Designing a minibinder against a VanZ family protein

The target is a VanZ family protein from a Chloroflexota bacterium.

Target sequence: MSNFRELFYRWGPAILVMAVIFFSSSKPGNDLPNFGTIDFEVKKFGHVIGYGLLALSYWRGLRFDKKYIWLAWVLAIAYALTDEFHQSFVAGRHPSMVDVFLFDGGGAMLALWIGRHRLGSKI

Starting minibinder: SSEEARRAVRALRDLDRSAEAGQDFVRAMPGLPPRERQALLDPFGFIRIMAAVAITVVLDIDEVANNN

The predicted pose of the binder on its target:
């Protein structure tokens, strides 16, 4: 398989998750769905799930190598920071370091811990 | 275990089917302006992409765990 096709298959899932996150954060605040009284919780749950899956997708690209689980988390945080910077240019959006470190970083860490536990129970 | 992976994949496939049904419901709604229709479709589409990625990740983790 060509290097290009192998890279695409290996990193494709991470790219898809990054694209979903980017297009979601590109929507102006007025265009976002409103979930009523649970709106805050639904949107923060989305951050947790989205960045959790992103971190796992990065770790998949790193071949689930236990030595590089830290890098998967760092890459997720780096993406969260770039996404917050991008949001600063989107109307109606309020960038937040709480989103980056609590929800995005927390979700990434939780997901990687779960994935590590799955692999660790076999080793 | 592999059984846990199979259960997770089944749940994710059910999630994908539910999101597809949501899209079909939105597509069938009469009188919805295009911008509002797309705003309702997008969350379902994002769920379907994320479910597909999650299935891929779950299966790949299970494969690695069984080969170690």
């Amino acid at each position: 398989m060509s290097n290009f096709r192998e890279l695409f298959y290996r990193w494709g899932p991470a790219i898809l998750v990054m694209a979903v996150i980017f297009f979601s954060s590109s929507k102006p605040g007025n265009d976002l769905p409103n979930f009523g009284t649970i709106d805050f919780e639904v949107k923060k749950f989305g951050h947790v799930i989205g960045y959790g899956l992103l971190a796992l997708s990065y770790w998949r690209g790193l071949r689930f190598d236990k030595k590089y689980i830290w890098l998967a988390w760092v890459l997720a945080i780096a993406y969260a920071l770039t996404d917050e910077f991008h949001q600063s240019f989107v109307a109606g959006r309020h960038p937040s370091m709480v989103d980056v470190f609590l929800f995005d970083g927390g979700g990434a860490m939780l997901a990687l811990w779960i994935g590590r536990h799955r692999l660790g129970s076999k080793i | 275990s592999s059984e846990e992976a199979r259960r997770a994949v089944r749940a994710l496939r059910d999630l994908d089917r539910s999101a597809e049904a949501g899209q079909d419901f939105v597509r069938a709604m009469p009188g919805l302006p295009p911008r509002e229709r797309q705003a309702l479709l997008d969350p379902f589409g994002f769920i379907r992409i994320m479910a597909a990625v999650a299935i891929t990740v779950v299966l790949d983790i299970d494969e690695v765990a069984n080969n170690n």

Every structure and outcome here comes from prediction, and no binding was measured.

What happens when the binder takes two mutations, phenylalanine 46 to methionine and valine 57 to methionine?

Result: The candidate is expected to bind about as well as the start. Met46 keeps target Val20 and Ser24 and adds Phe23, while Met57 reaches beyond target Leu56 to Pro13, Ser57 and Arg60. But binder Val53 loses Pro13 and Leu53, so gains and losses may cancel. Neither mutation is kept.

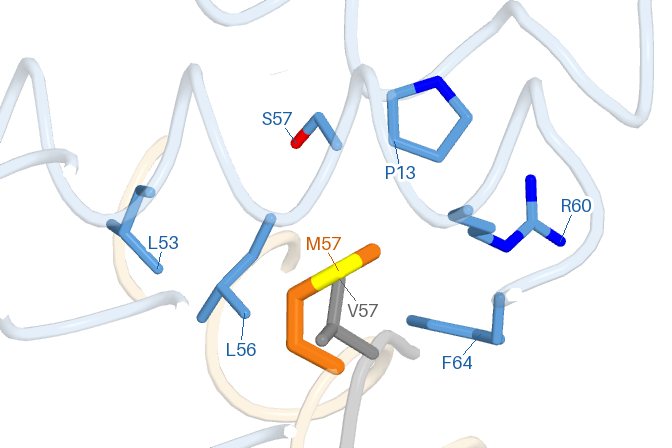
Valine 57 to methionine near target Pro13, Leu56, Ser57 and Arg60, with the old side chain gray, the new one orange and the target's residues blue. Throughout, dashed lines are the polar contacts of just the one model drawn; the description keeps to bonds found in a majority of the models.

What about methionine 50 to arginine with valine 53 to alanine?

Result: A far weaker binder is expected, and it cannot be placed reliably. Met50 lay against target Val17, Val20, Gly50 and Leu53, and Val53 against Pro13, Leu16, Val17 and Leu53. Putting charge into this greasy patch and shrinking a neighbor could both be costly.

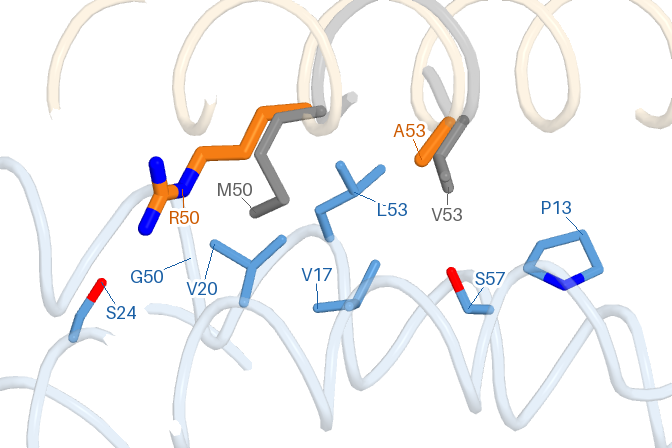
Methionine 50 to arginine and valine 53 to alanine, overlaid on the earlier pose near target Pro13, Val17, Val20 and Leu53.

Suppose we change serine 1 to glycine and arginine 35 to tyrosine?

Result: This is expected to be a weaker binder, with an uncertain pose. Ser1 made a backbone hydrogen bond to target Arg118, and Arg35 a salt bridge with target Asp31. Tyrosine cannot supply that charge, though either mutation could be responsible.

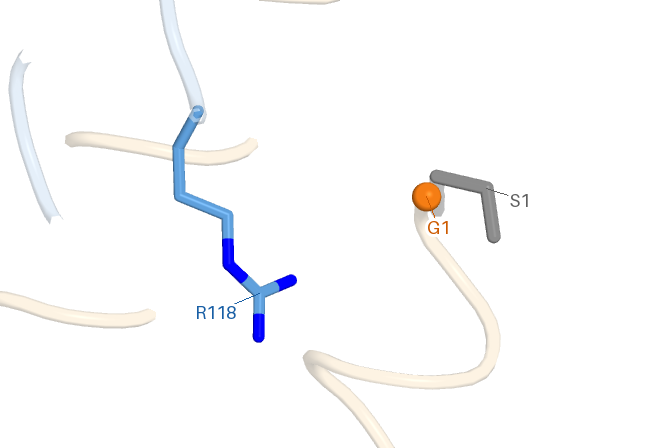
Serine 1 to glycine near target Arg118.

Does alanine 21 to glycine matter?

Result: The prediction is a far weaker binder with no dependable pose. Ala21 has no stable target contact, so the interface offers no explanation. Glycine may destabilize the binder's first helix, where it sits.

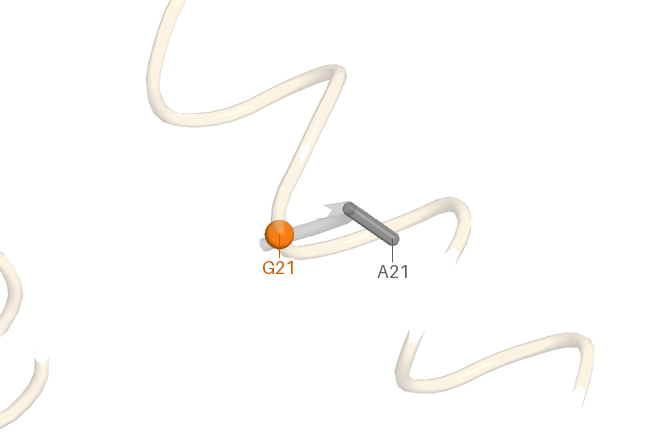
Alanine 21 to glycine, overlaid on the earlier pose, with no target residue close enough to draw.

How does aspartate 60 to asparagine fare?

Result: It is expected to be a much weaker binder, and its placement is unresolved. Asp60, on the binder's second helix, formed a salt bridge with target Arg60 and rested against Phe64. Asparagine is similar in size but neutral, which suggests that the charge matters.

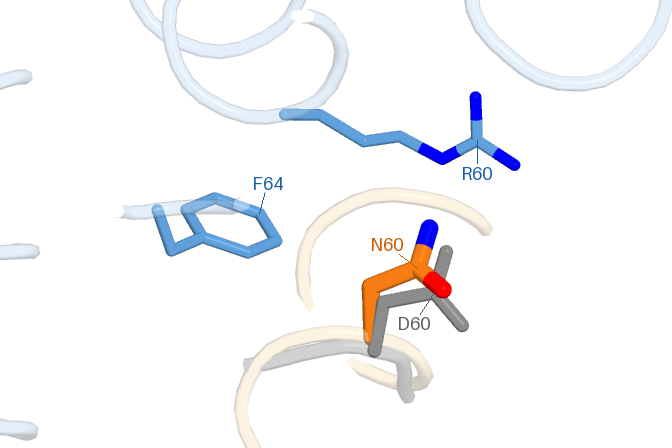
Aspartate 60 to asparagine, overlaid on the earlier pose near target Arg60 and Phe64.

What follows from isoleucine 49 to lysine with valine 53 to alanine?

Result: Again we expect a far weaker binder without a trustworthy pose. Ile49 covered target Val20, a poor partner for a charged lysine. Alanine also offers less to the patch around target Leu16 and Val17, so neither mutation can be singled out.

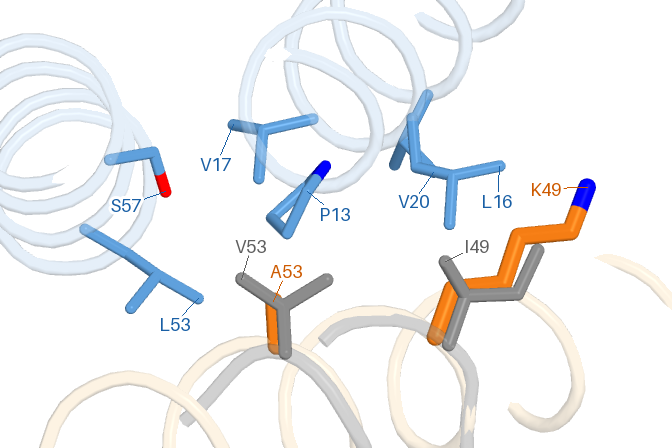
Isoleucine 49 to lysine and valine 53 to alanine, overlaid on the earlier pose near target Leu16, Val17 and Val20.

And alanine 54 to phenylalanine?

Result: This candidate is expected to be a far weaker binder, with no convincing placement. Ala54 sat against target Leu53, where there is probably too little room for a ring.

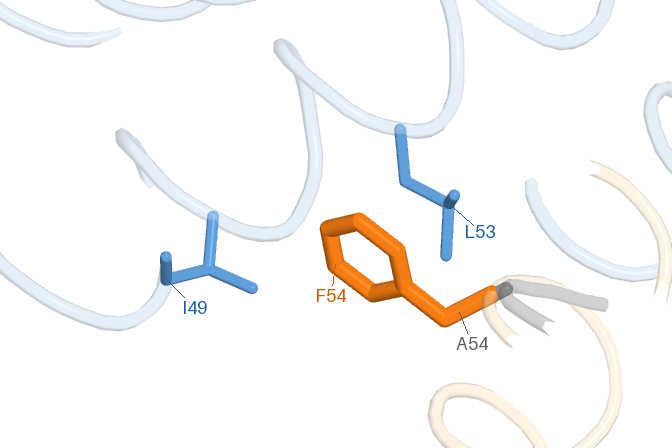
Alanine 54 to phenylalanine near target Ile49 and Leu53.

What does alanine 5 to phenylalanine do?

Result: Predicted binding is essentially unchanged. Ala5, in the first helix, only grazed target Arg118, whereas the ring lies against it. The added contact apparently brings little, and the starting design remains the best design so far.

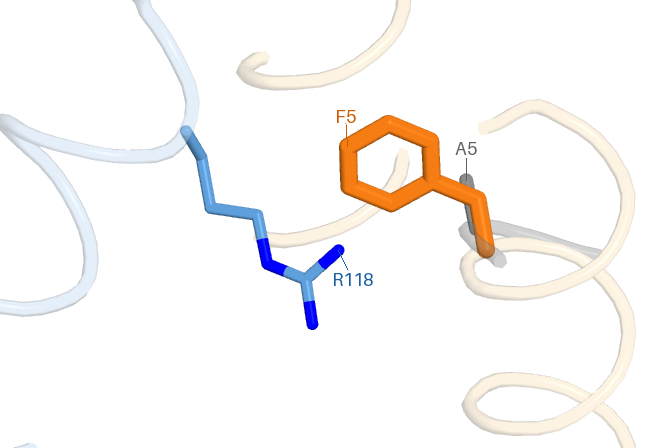
Alanine 5 to phenylalanine near target Arg118.

What about serine 1 to alanine?

Result: A stronger binder is expected, and it becomes the best design so far. The backbone hydrogen bond to target Arg118 disappears, Ala1 makes no lasting contact, and binder Met50 loses target Gly50. These contacts do not account for the gain.

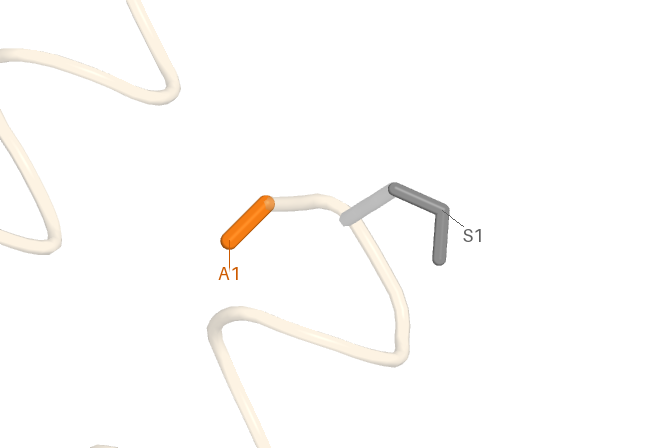
Serine 1 to alanine, with the old binder overlaid on the new pose and no target residue close enough to draw.

With Ala1 in place, what comes of valine 53 to tyrosine?

Result: We expect a much weaker binder, whose pose is unreliable. Valine nestled among target Pro13, Leu16, Val17 and Leu53, and a large ring with a polar tip probably cannot fit there.

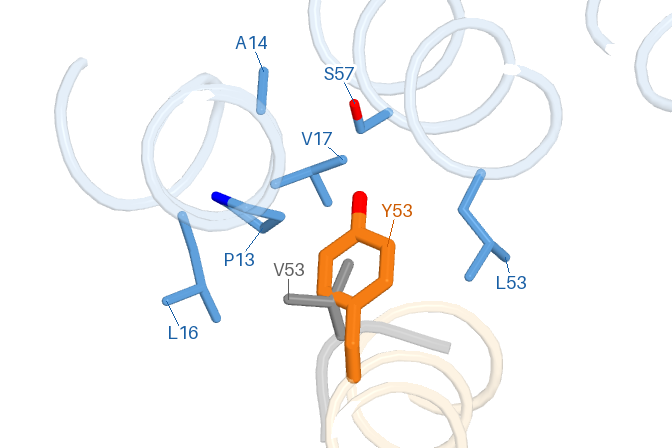
Valine 53 to tyrosine near target Pro13, Leu16, Val17 and Leu53.

How about isoleucine 49 to leucine with asparagine 68 to aspartate?

Result: The pair is expected to give a weaker binder. Leu49 still meets target Val20, and Asp68 at the binder's tail only brushes target Lys122, as asparagine did. The contacts leave the loss unexplained.

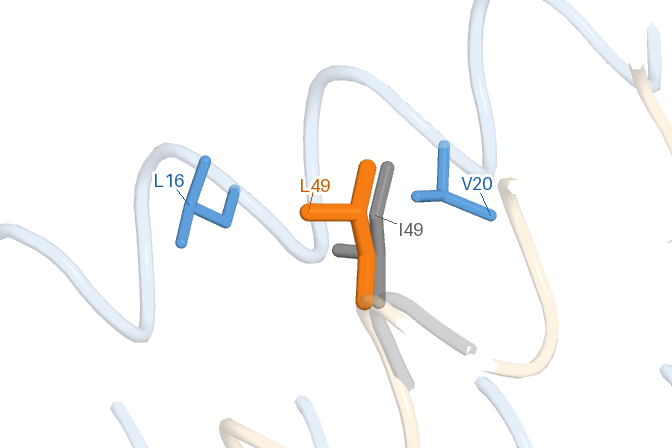
Isoleucine 49 to leucine near target Leu16 and Val20.

What if we combine proline 43 to phenylalanine with phenylalanine 46 to methionine?

Result: This is expected to be a stronger binder, and both mutations are carried forward. Pro43 had no consistent contact, but Phe43 lies against Pro33 and Phe35 in a target loop. Met46 meets target Val20, Phe23 and Ser24, just as Phe46 does in the Ala1 design. Binder Ala39 gains target Pro33, Asp42 gains Phe23, and Arg35 re-forms its salt bridge with Asp31. Covering the nonpolar loop residues plausibly helps, though the two mutations are not separated here.

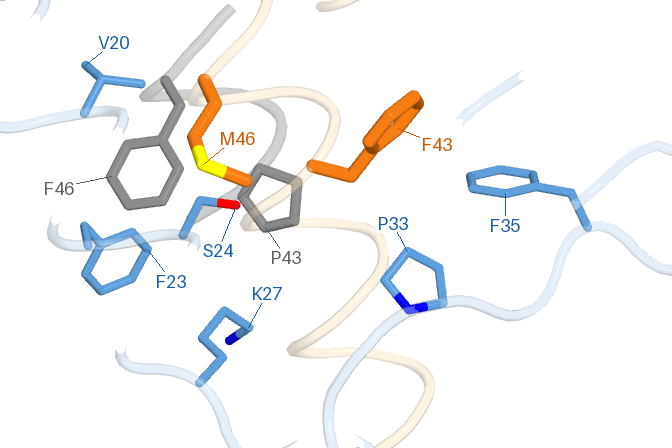
Proline 43 to phenylalanine and phenylalanine 46 to methionine near target Val20, Phe23, Pro33 and Phe35.

From there, what do aspartate 42 to glutamate and phenylalanine 43 to methionine bring?

Result: The expectation is a weaker binder. Glu42 preserves the contact with target Phe23 and the salt bridge with Lys27, while Met43 keeps target Phe35 but loses Pro33. Reduced coverage of the loop may be the cost, although the longer acid could contribute.

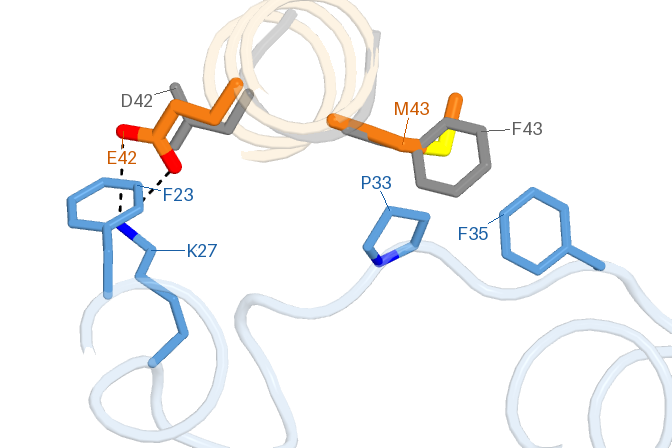
Aspartate 42 to glutamate and phenylalanine 43 to methionine near target Phe23, Lys27, Pro33 and Phe35.

What happens with alanine 1 to serine?

Result: This reversal is expected to be a weaker binder. Serine makes glancing contact with target Arg118, where alanine made nothing steady. The preference for alanine holds, still without a reason in the contacts.

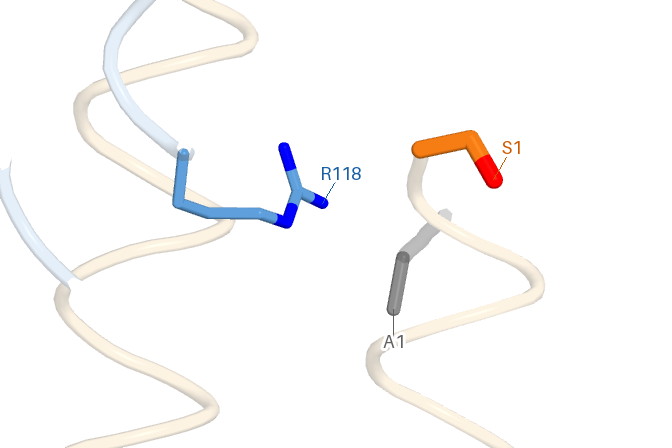
Alanine 1 to serine near target Arg118, with the old binder overlaid on the new pose.

And alanine 65 to arginine?

Result: A weaker binder is predicted. Ala65 lightly touched target Arg118 and Leu119. Arginine brings its positive charge close to Arg118, and binder Asp62 loses its salt bridge with that residue, so repulsion is a likely cause.

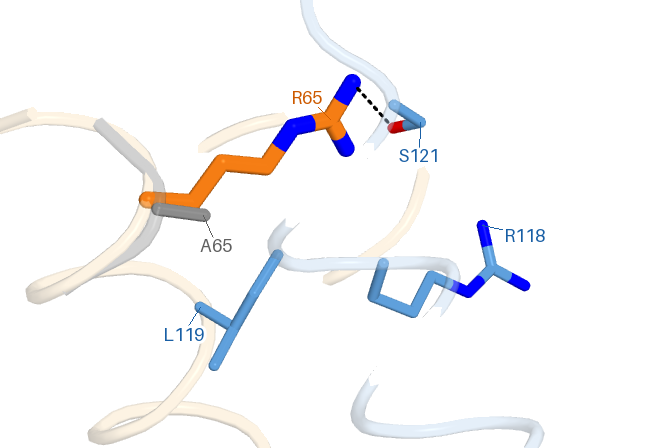
Alanine 65 to arginine near target Arg118 and Leu119.

How does phenylalanine 43 to valine compare?

Result: It is expected to be a weaker binder. Valine holds target Pro33 but no longer reaches Phe35. Taken with methionine and proline here, this suggests that the position benefits from a side chain broad enough to span both.

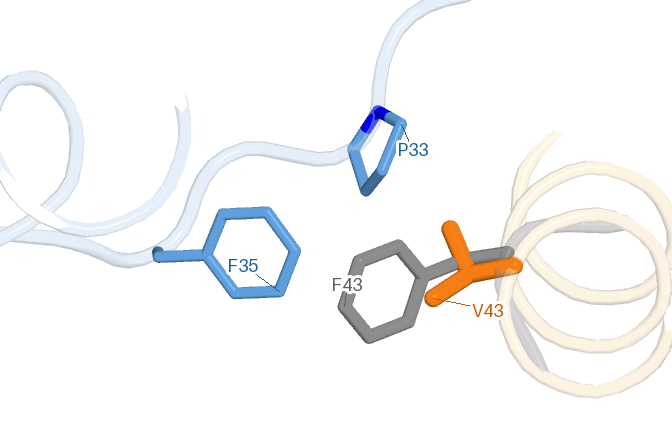
Phenylalanine 43 to valine near target Pro33 and Phe35.

What about glutamate 36 to glutamine with isoleucine 61 to leucine?

Result: The candidate is expected to be a stronger binder and becomes the best design so far. Position 36 has no steady target contact either way, and Leu61 meets target Phe64, Gly115 and Leu119, as isoleucine did. Binder Val64 gains target Phe64, and Ala65 settles against Leu119. The helix end may sit more snugly, but neither mutation can claim the credit alone.

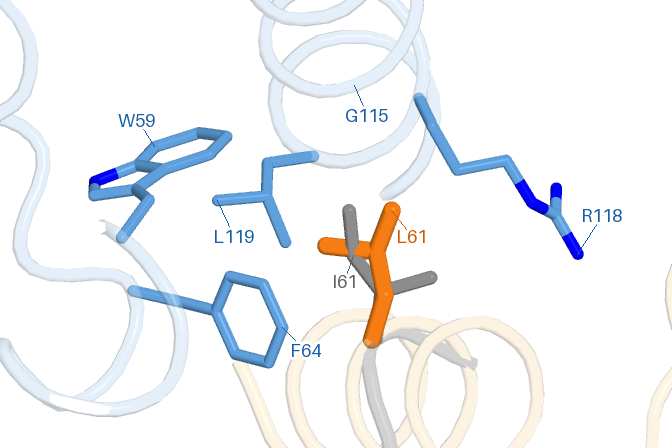
Isoleucine 61 to leucine near target Phe64, Gly115 and Leu119.

What does serine 2 to arginine do?

Result: We expect a weaker binder. Ser2 skimmed target Lys122, while Arg2 finds no stable partner, although binder Glu4 gains a salt bridge with target Arg118. Positive charge may be unwelcome near these basic residues, but the contacts do not settle it.

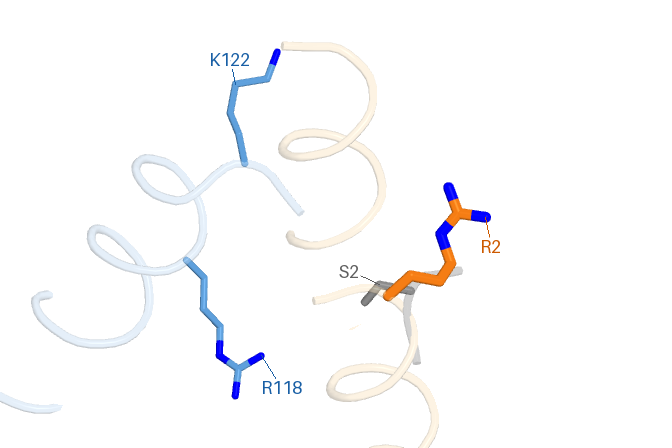
Serine 2 to arginine near target Arg118 and Lys122.

The best design overall carries Ala1, Gln36, Phe43, Met46 and Leu61. It is expected to be a far stronger binder than the start, and its interface is predicted with confidence.

Final sequence: ASEEARRAVRALRDLDRSAEAGQDFVRAMPGLPPRQRQALLDFFGMIRIMAAVAITVVLDLDEVANNN

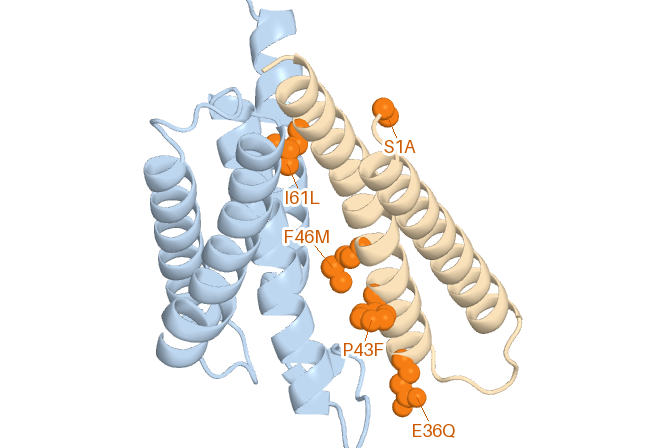
The final complex, with the target pale blue, the binder pale orange and the side chains that differ from the start as orange spheres.

So what does this target want? The predictions favor a helix with a nonpolar face. At its center, binder Met46, Ile49, Met50, Val53, Ala54 and Val57 cover the target surface around Leu16, Val17, Val20 and Leu53, with valine preferred at 53 and a small residue at 54. At one end, an aromatic ring at 43 spans target Pro33 and Phe35. At the other, aliphatic side chains at 61 and 64 meet target Phe64 and Leu119.

Complementary charges flank this face: binder Arg35 with target Asp31, Asp42 with Lys27, and Asp60 with Arg60, the pairing with the most direct support. Away from the interface, the predictions favor alanine at 1 and 21. They argue against rings at 53 or 54, charge in the nonpolar center (tried only alongside alanine at 53), a neutral amide at 60, glycine at 21, and added positive charge near target Arg118 and Lys122.